Engineer: One residue dominates this site: a glutamate on a strand, beside a tryptophan-alanine-isoleucine run, offering negative charge in the middle of a mostly uncharged surface. The target is a DUF5666 domain-containing protein from Acidobacteriota, and the binder is a three-helix minibinder of 88 residues.

Target sequence: MKTKLAVAGLLLVCWPLAAHHGTGTYDSTKSVTLSGTVTEFAYTNPHAALYFDVKDAKGKVVNWAIEMNSPGVLTRAGWNKRTFKAGDQITITVRPAKAGTPVGLINRAQPVIVNGKQVLSGDRTANAID

Starting binder: NPEEEESEKMAREAAALLQEAVRLLSEALNNPDADLDEIEEKLNQALDRLVEIVGKEKDPKLRRQNMQILGTVRSLLQEVRALREARQ

Structure prediction before any mutation:
Amino acid sequence: MKTKLAVAGLLLVCWPLAAHHGTGTYDSTKSVTLSGTVTEFAYTNPHAALYFDVKDAKGKVVNWAIEMNSPGVLTRAGWNKRTFKAGDQITITVRPAKAGTPVGLINRAQPVIVNGKQVLSGDRTANAID
Amino acid sequence: NPEEEESEKMAREAAALLQEAVRLLSEALNNPDADLDEIEEKLNQALDRLVEIVGKEKDPKLRRQNMQILGTVRSLLQEVRALREARQ
Repeated sequence: MKTKLAVAGLLLVCWPLAAHHGTGTYDSTKSVTLSGTVTEFAYTNPHAALYFDVKDAKGKVVNWAIEMNSPGVLTRAGWNKRTFKAGDQITITVRPAKAGTPVGLINRAQPVIVNGKQVLSGDRTANAID
Repeated sequence: NPEEEESEKMAREAAALLQEAVRLLSEALNNPDADLDEIEEKLNQALDRLVEIVGKEKDPKLRRQNMQILGTVRSLLQEVRALREARQ
């Protein structure tokens, strides 16, 4: 008596190729939470952008530029052109540029704090920039 | 002024990257046999350089302009990706 040789189905392990060679310059494997002072919020097509000053450990001020989704996407998520104003004290989470420059992509899976108040909750279903 | 010369060079480069990205999208839209993987790779290379330009620029007005160009090129990449999916 011999058991039929069942051809084991090919175990296709879909591992994330993008974790090694992701598209674009932002490190999708990192999230950095930054606190600072808003200098400008540009709520314009095709993508909104936020600029804010972060003081590093040595007291040096570095202005960060943050790429965001389109105004349409952000508006559906509860944002508007007044979500940030120059002078606002903010805490925001970004995916940093791989080159280590002060440029990042918004991580909307994390909350946004403005002047000590959570104004937007995290959205775990948030997708990459559209 | 060396700092102004670098900013002017970066501004010309950002404009050229946008012009190339528009050309690549036009090829993707008008040529059904276009190599969309190659076009996407070139658009990603343009995005990598544009992020570097934004990070290096110290003049706030020029950084905003460079960030606008970056956002536009990223939107063109998303159009190419959508086109690839539609042609499968």

The glutamate is E67. How does the starting binder meet it?

Analyst: Binder R74, on helix 3, forms a salt bridge with E67. Along the same helix, M67 packs across target A49, Y51, A65 and I66, R63 hydrogen-bonds to N63, and R64 pairs with the target's own E40. Helix 2 covers the T25 loop and V103 with D48, V51 and V54. Every structure and every verdict here comes from calculation; nothing has been measured at the bench.

Engineer: Then the starting binder is the reference. The first edit is E40I, on the binder's helix 2, where the glutamate makes no steady contact with the target. How does it look for binding?

Analyst: Promising: binding is predicted to improve, so E40I joins the reference. The isoleucine makes no steady contact either, so the interface doesn't explain the gain.

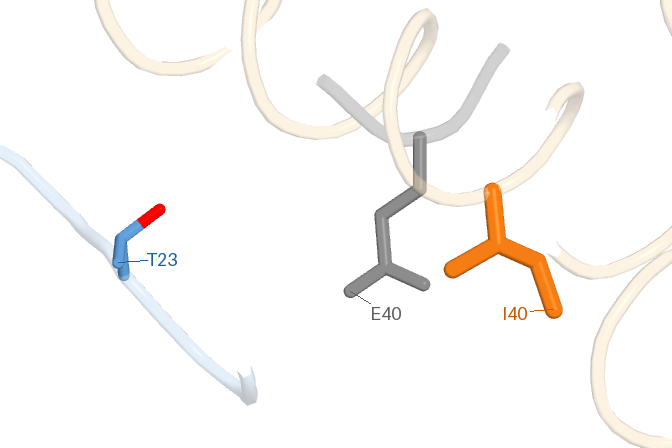
Close-up of E40I, with the old side chain in gray, the new one in orange and target residue T23 in blue. The close-ups each come from a single predicted structure, whose polar contacts are dashed; the text goes by what most predictions agree on, which may be fewer bonds.

Engineer: Next is G55L, also on helix 2. The glycine lies close to target T101, P102 and V103 with only slight contact. My colleague thinks this variant binds more poorly than the reference. Is that true?

Analyst: Yes, your colleague is right, and the predicted loss is large. The model finds no placement trustworthy enough to read contacts from. Leucine's bulk probably crowds a spot where glycine has no side chain at all. The reference stays as it was.

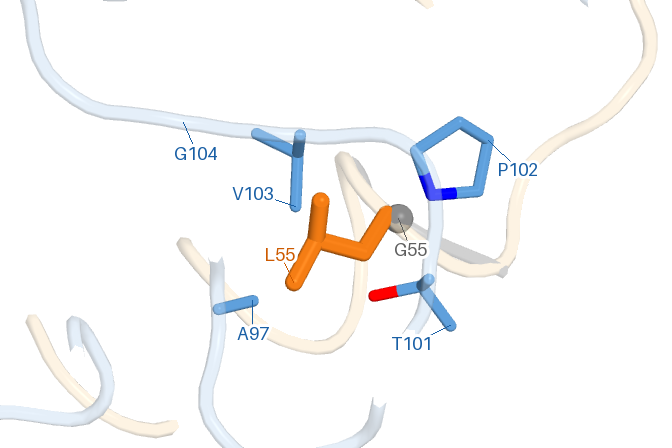
Close-up of G55L, laid onto the earlier design's pose, with target residues A97, T101, P102, V103 and G104.

Engineer: Now three edits together: D48Y+V51A+E85A. D48 hydrogen-bonds to the backbone of target T25 and packs against that residue, V51 packs on T25 and Y26, and E85, on helix 3, has no steady contact. Does the combination reduce binding to the target?

Analyst: No, it is predicted to increase it, and all three edits carry forward. The binder shifts in its pose. Y48 now packs on K98 and A99, the backbone of A51 hydrogen-bonds to T101, and A85 still touches nothing steadily. The tyrosine's larger surface may help on that loop, but the edits came together, so none can take the credit alone.

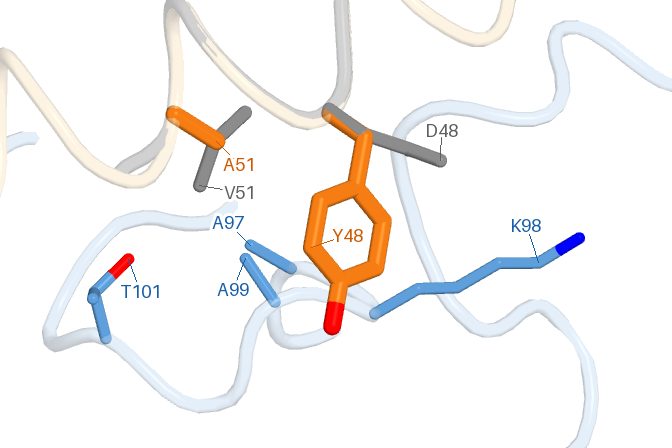
Close-up of D48Y and V51A, with the old binder laid onto the new pose and target residues A97, K98, A99 and T101.

Engineer: Another triple, all on helix 3: R64Y+Q68I+S75M. R64 packs on target E40 and Y51 and has a salt bridge with E40. Q68 sits loosely near T44, N45 and P46, and S75 near P46 and H47. Keep, cut, or indifferent?

Analyst: Cut; predicted binding worsens. Y64 still packs on E40 and Y51, but the salt bridge is gone, while I68 and M75 have only light contact with P46. Losing a charge partner for E40 is a plausible cause, though the three edits can't be separated.

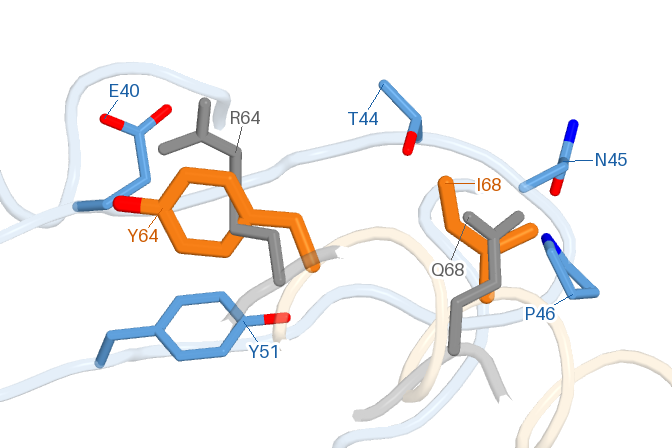
Close-up of R64Y and Q68I, with target residues E40, T44, N45, P46 and Y51.

Engineer: On to R63A, on helix 3. The arginine hydrogen-bonds to both the backbone and the side chain of target N63. How does the edit look?

Analyst: Poor; binding is predicted to deteriorate sharply. The model gives no dependable pose, so there are no new contacts to report. Alanine's side chain can't hydrogen-bond, which probably leaves N63 without its partner.

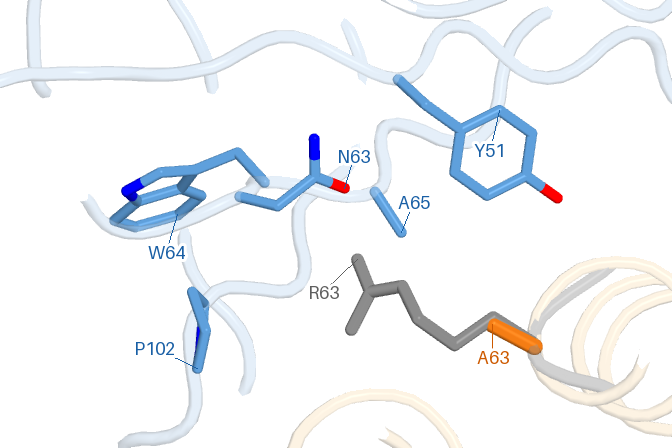
Close-up of R63A, laid onto the earlier design's pose, with target residues Y51, N63, W64, A65 and P102.

Engineer: Back to helix 2 with Y48W. The reference tyrosine packs on K98 and A99. Is it true, as my colleague suspects, that the tryptophan variant binds less well?

Analyst: Yes, by a wide margin in the predictions. W48 packs on the same two residues, so the contacts don't account for the drop. Tryptophan's extra size may be more than the spot accepts.

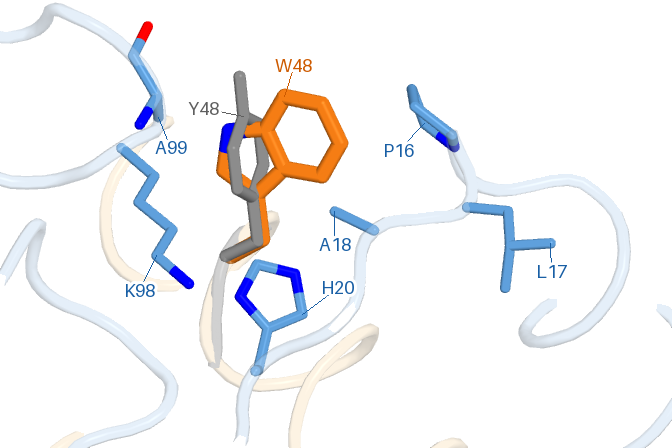
Close-up of Y48W, with the old binder laid onto the new pose and target residues P16, L17, A18, H20, K98 and A99.

Engineer: What about L70Y, on helix 3? In the reference, the leucine packs on target T25. Does the edit reduce binding?

Analyst: Yes, it is predicted to reduce it greatly. The pose shifts, and Y70 packs on T25 and Y26 and hydrogen-bonds to Y26. On paper that is more contact, so the listed interactions don't explain the loss; the larger, more polar side chain may simply fit badly.

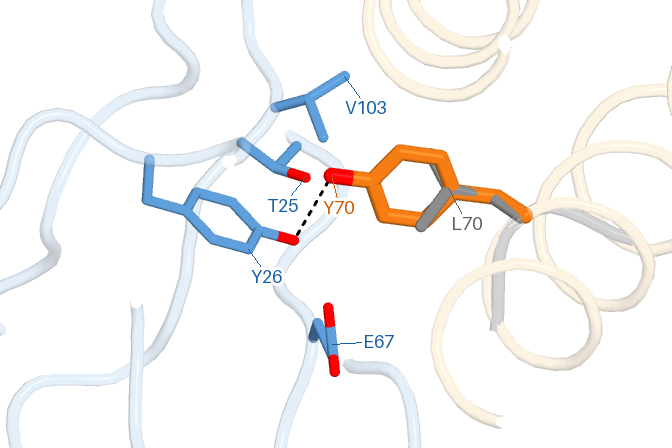
Close-up of L70Y, with the old binder laid onto the new pose and target residues T25, Y26, E67 and V103.

Engineer: Give me a call on N44Q, on helix 2, where the asparagine packs on target G24: keep, cut, or indifferent?

Analyst: Indifferent; predicted binding is flat, and the reference keeps its asparagine. Q44 packs on T23 instead. Elsewhere, R74 gives up Y26 but picks up H47 and a hydrogen bond to T25. The two side chains share the same amide chemistry, which may be why the swap is tolerated.

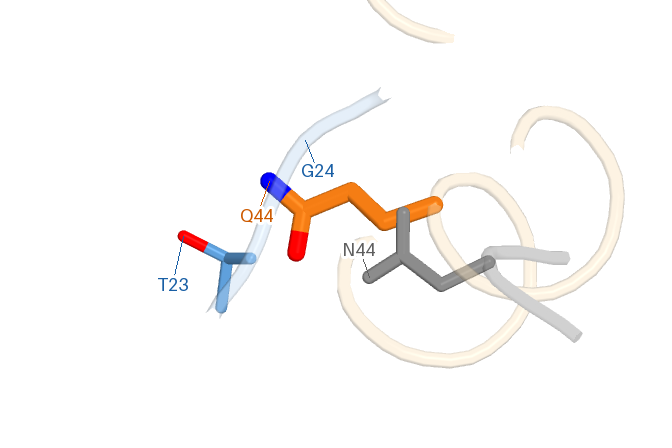
Close-up of N44Q, with target residues T23 and G24.

Engineer: Position 63 again, this time R63I, replacing the arginine that hydrogen-bonds to N63. How does it look for binding?

Analyst: Poor; the predicted loss is large. I63 packs on target Y51 but makes no hydrogen bond to N63. As with alanine, a nonpolar side chain can't replace that bond, and here packing on Y51 doesn't seem to compensate.

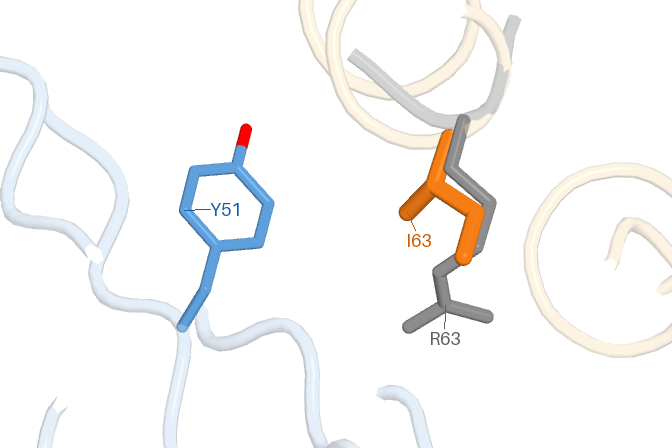
Close-up of R63I, with the old binder laid onto the new pose and target residue Y51.

Engineer: Then Q78K, towards the end of helix 3. In the current reference the glutamine has no steady target contact. My colleague expects weaker binding; is that right?

Analyst: No, binding is predicted to be comparable, so the glutamine stays. K78 makes no steady contact either, which fits a position where the change matters little.

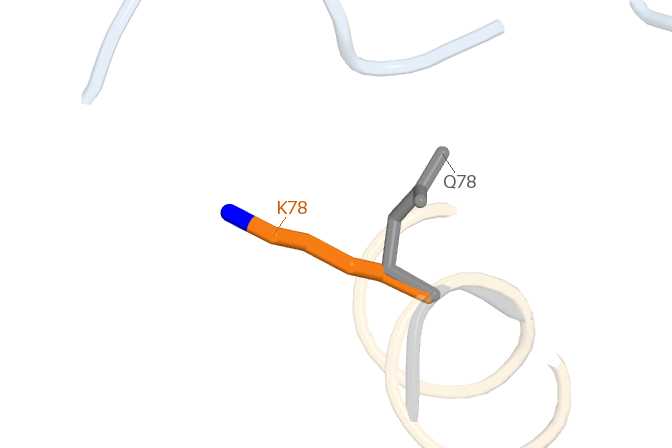
Close-up of Q78K, with the old binder laid onto the new pose and no target residue near enough to be drawn.

Engineer: Y48F strips the hydroxyl from the tyrosine that packs on K98 and A99. Does it reduce binding to the target?

Analyst: No, predicted binding holds, and the reference is unchanged. F48 packs on the same two residues. The aromatic ring seems to be what counts here, with the hydroxyl dispensable.

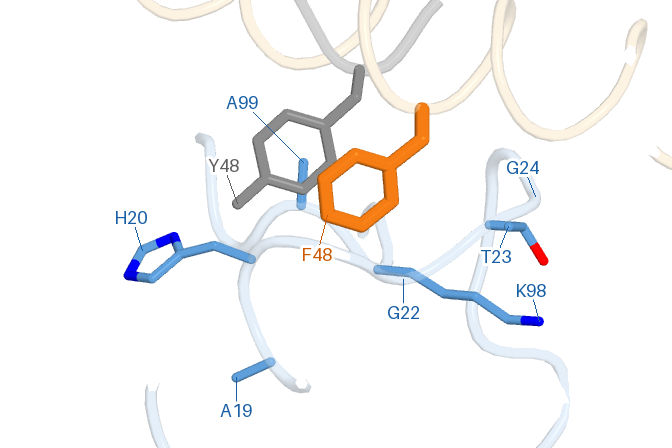
Close-up of Y48F, with target residues A19, H20, G22, T23, G24, K98 and A99.

Engineer: Now the residue facing E67. R74 packs on T25, Y26 and E67 and holds the salt bridge. What is your call on R74D?

Analyst: Cut; binding is predicted to worsen. D74 packs on H47 and leaves its negative charge close to that of E67. Swapping an attraction for a repulsion is the likely reason.

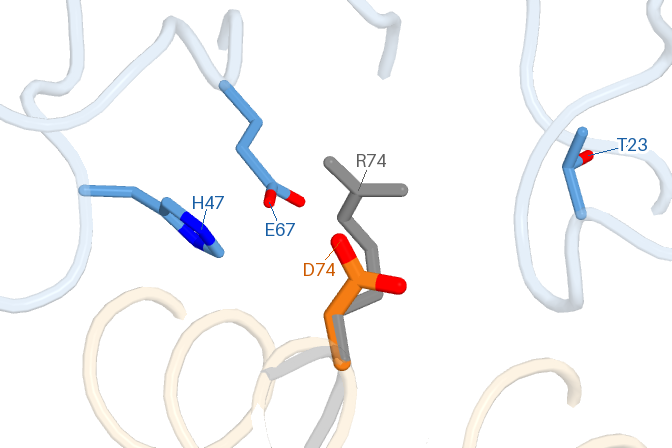
Close-up of R74D, with the old binder laid onto the new pose and target residues T23, H47 and E67.

Engineer: How does E52R look? This helix 2 glutamate only grazes target A99 and T101.

Analyst: Poor; predicted binding deteriorates. R52 grazes the same two residues, so the contacts offer no explanation. The reversed charge may matter, but that is a guess.

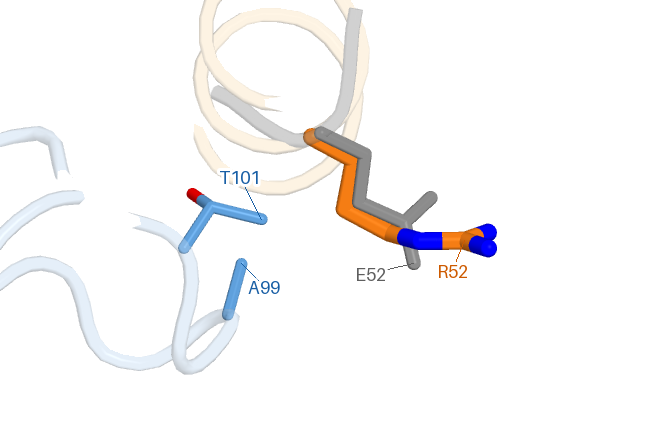
Close-up of E52R, with target residues A99 and T101.

Engineer: A third edit at position 63: R63K. The arginine still has its hydrogen bonds to the backbone and side chain of N63. Does the lysine variant bind more poorly than the reference, as my colleague believes?

Analyst: No, it is predicted to bind more strongly, and R63K joins the reference. K63 keeps both hydrogen bonds to N63 and also packs on Y51. Retaining the polar link while adding that packing probably accounts for the gain.

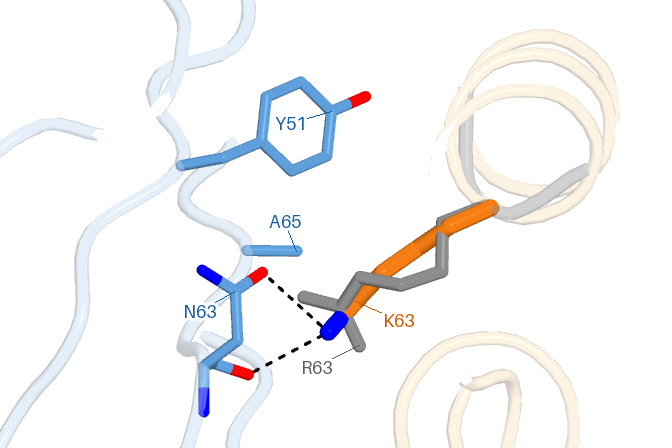
Close-up of R63K, with the old binder laid onto the new pose and target residues Y51, N63 and A65.

Engineer: S75D next, on helix 3, where the serine lightly touches target P46 and H47. Does this edit reduce binding?

Analyst: No, binding is predicted to hold, and the serine stays. D75 gains a hydrogen bond to H47, but Q68 loses its own to the backbone of N45. One may offset the other.

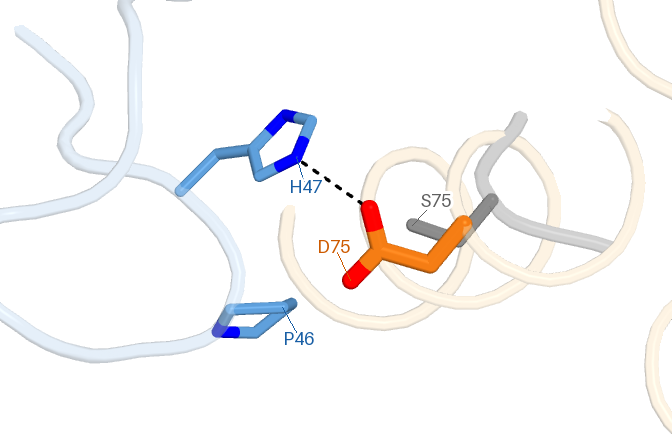
Close-up of S75D, with target residues P46 and H47.

Engineer: And Y48D, which puts an aspartate back at position 48. The tyrosine now packs on G22, T23, K98 and A99. Keep, cut, or indifferent?

Analyst: Cut; predicted binding falls steeply. D48 has only faint contact with G24, T25 and A99, and N44 loses its backbone hydrogen bond with G24. The small acid can't supply the tyrosine's aromatic surface, which is the likeliest reason.

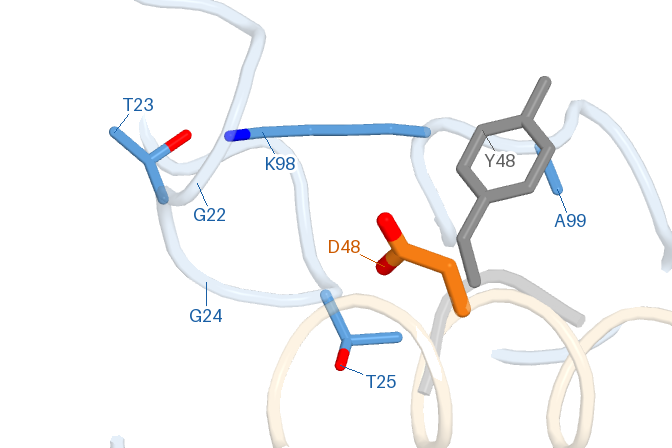
Close-up of Y48D, with target residues G22, T23, G24, T25, K98 and A99.

Engineer: That was the last edit. Where does the reference end up?

Analyst: It carries E40I, D48Y, V51A, E85A and R63K, and it is predicted to bind far better than the starting binder.

Final binder: NPEEEESEKMAREAAALLQEAVRLLSEALNNPDADLDEIIEKLNQALYRLAEIVGKEKDPKLKRQNMQILGTVRSLLQEVRALRAARQ

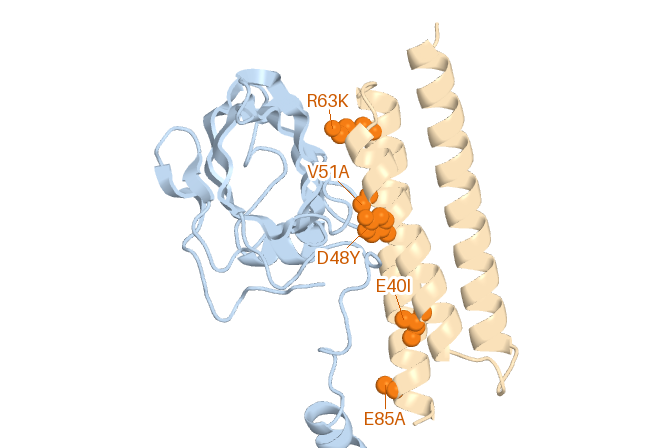
The whole final complex, with the target in pale blue, the binder in pale orange and the side chains that differ from the start as orange spheres.

Engineer: So what does this target want from a binder?

Analyst: The predictions favor a positive charge at binder position 74, facing E67, where an acid is costly. Position 63 wants a side chain that can hydrogen-bond to N63: lysine looks best, arginine serves, and alanine and isoleucine both fail badly. Position 48 favors a single aromatic ring against K98 and A99. Tyrosine and phenylalanine look equivalent, while tryptophan and aspartate both cost a great deal.

Leucine is preferred to tyrosine at 70, and glycine to leucine at 55, so avoid added bulk at either. Keeping E52 is safer than reversing its charge, though the reason is unclear. R64 probably earns its place by pairing with the target's E40, but it was only changed alongside two other residues. A51 likewise arrived in a group, so its own share is unknown, and the benefit of I40 remains unexplained. Positions 44, 75 and 78 tolerate the single edits tried there. M67 packs on the center of the site but was never varied, so keeping it is the cautious choice.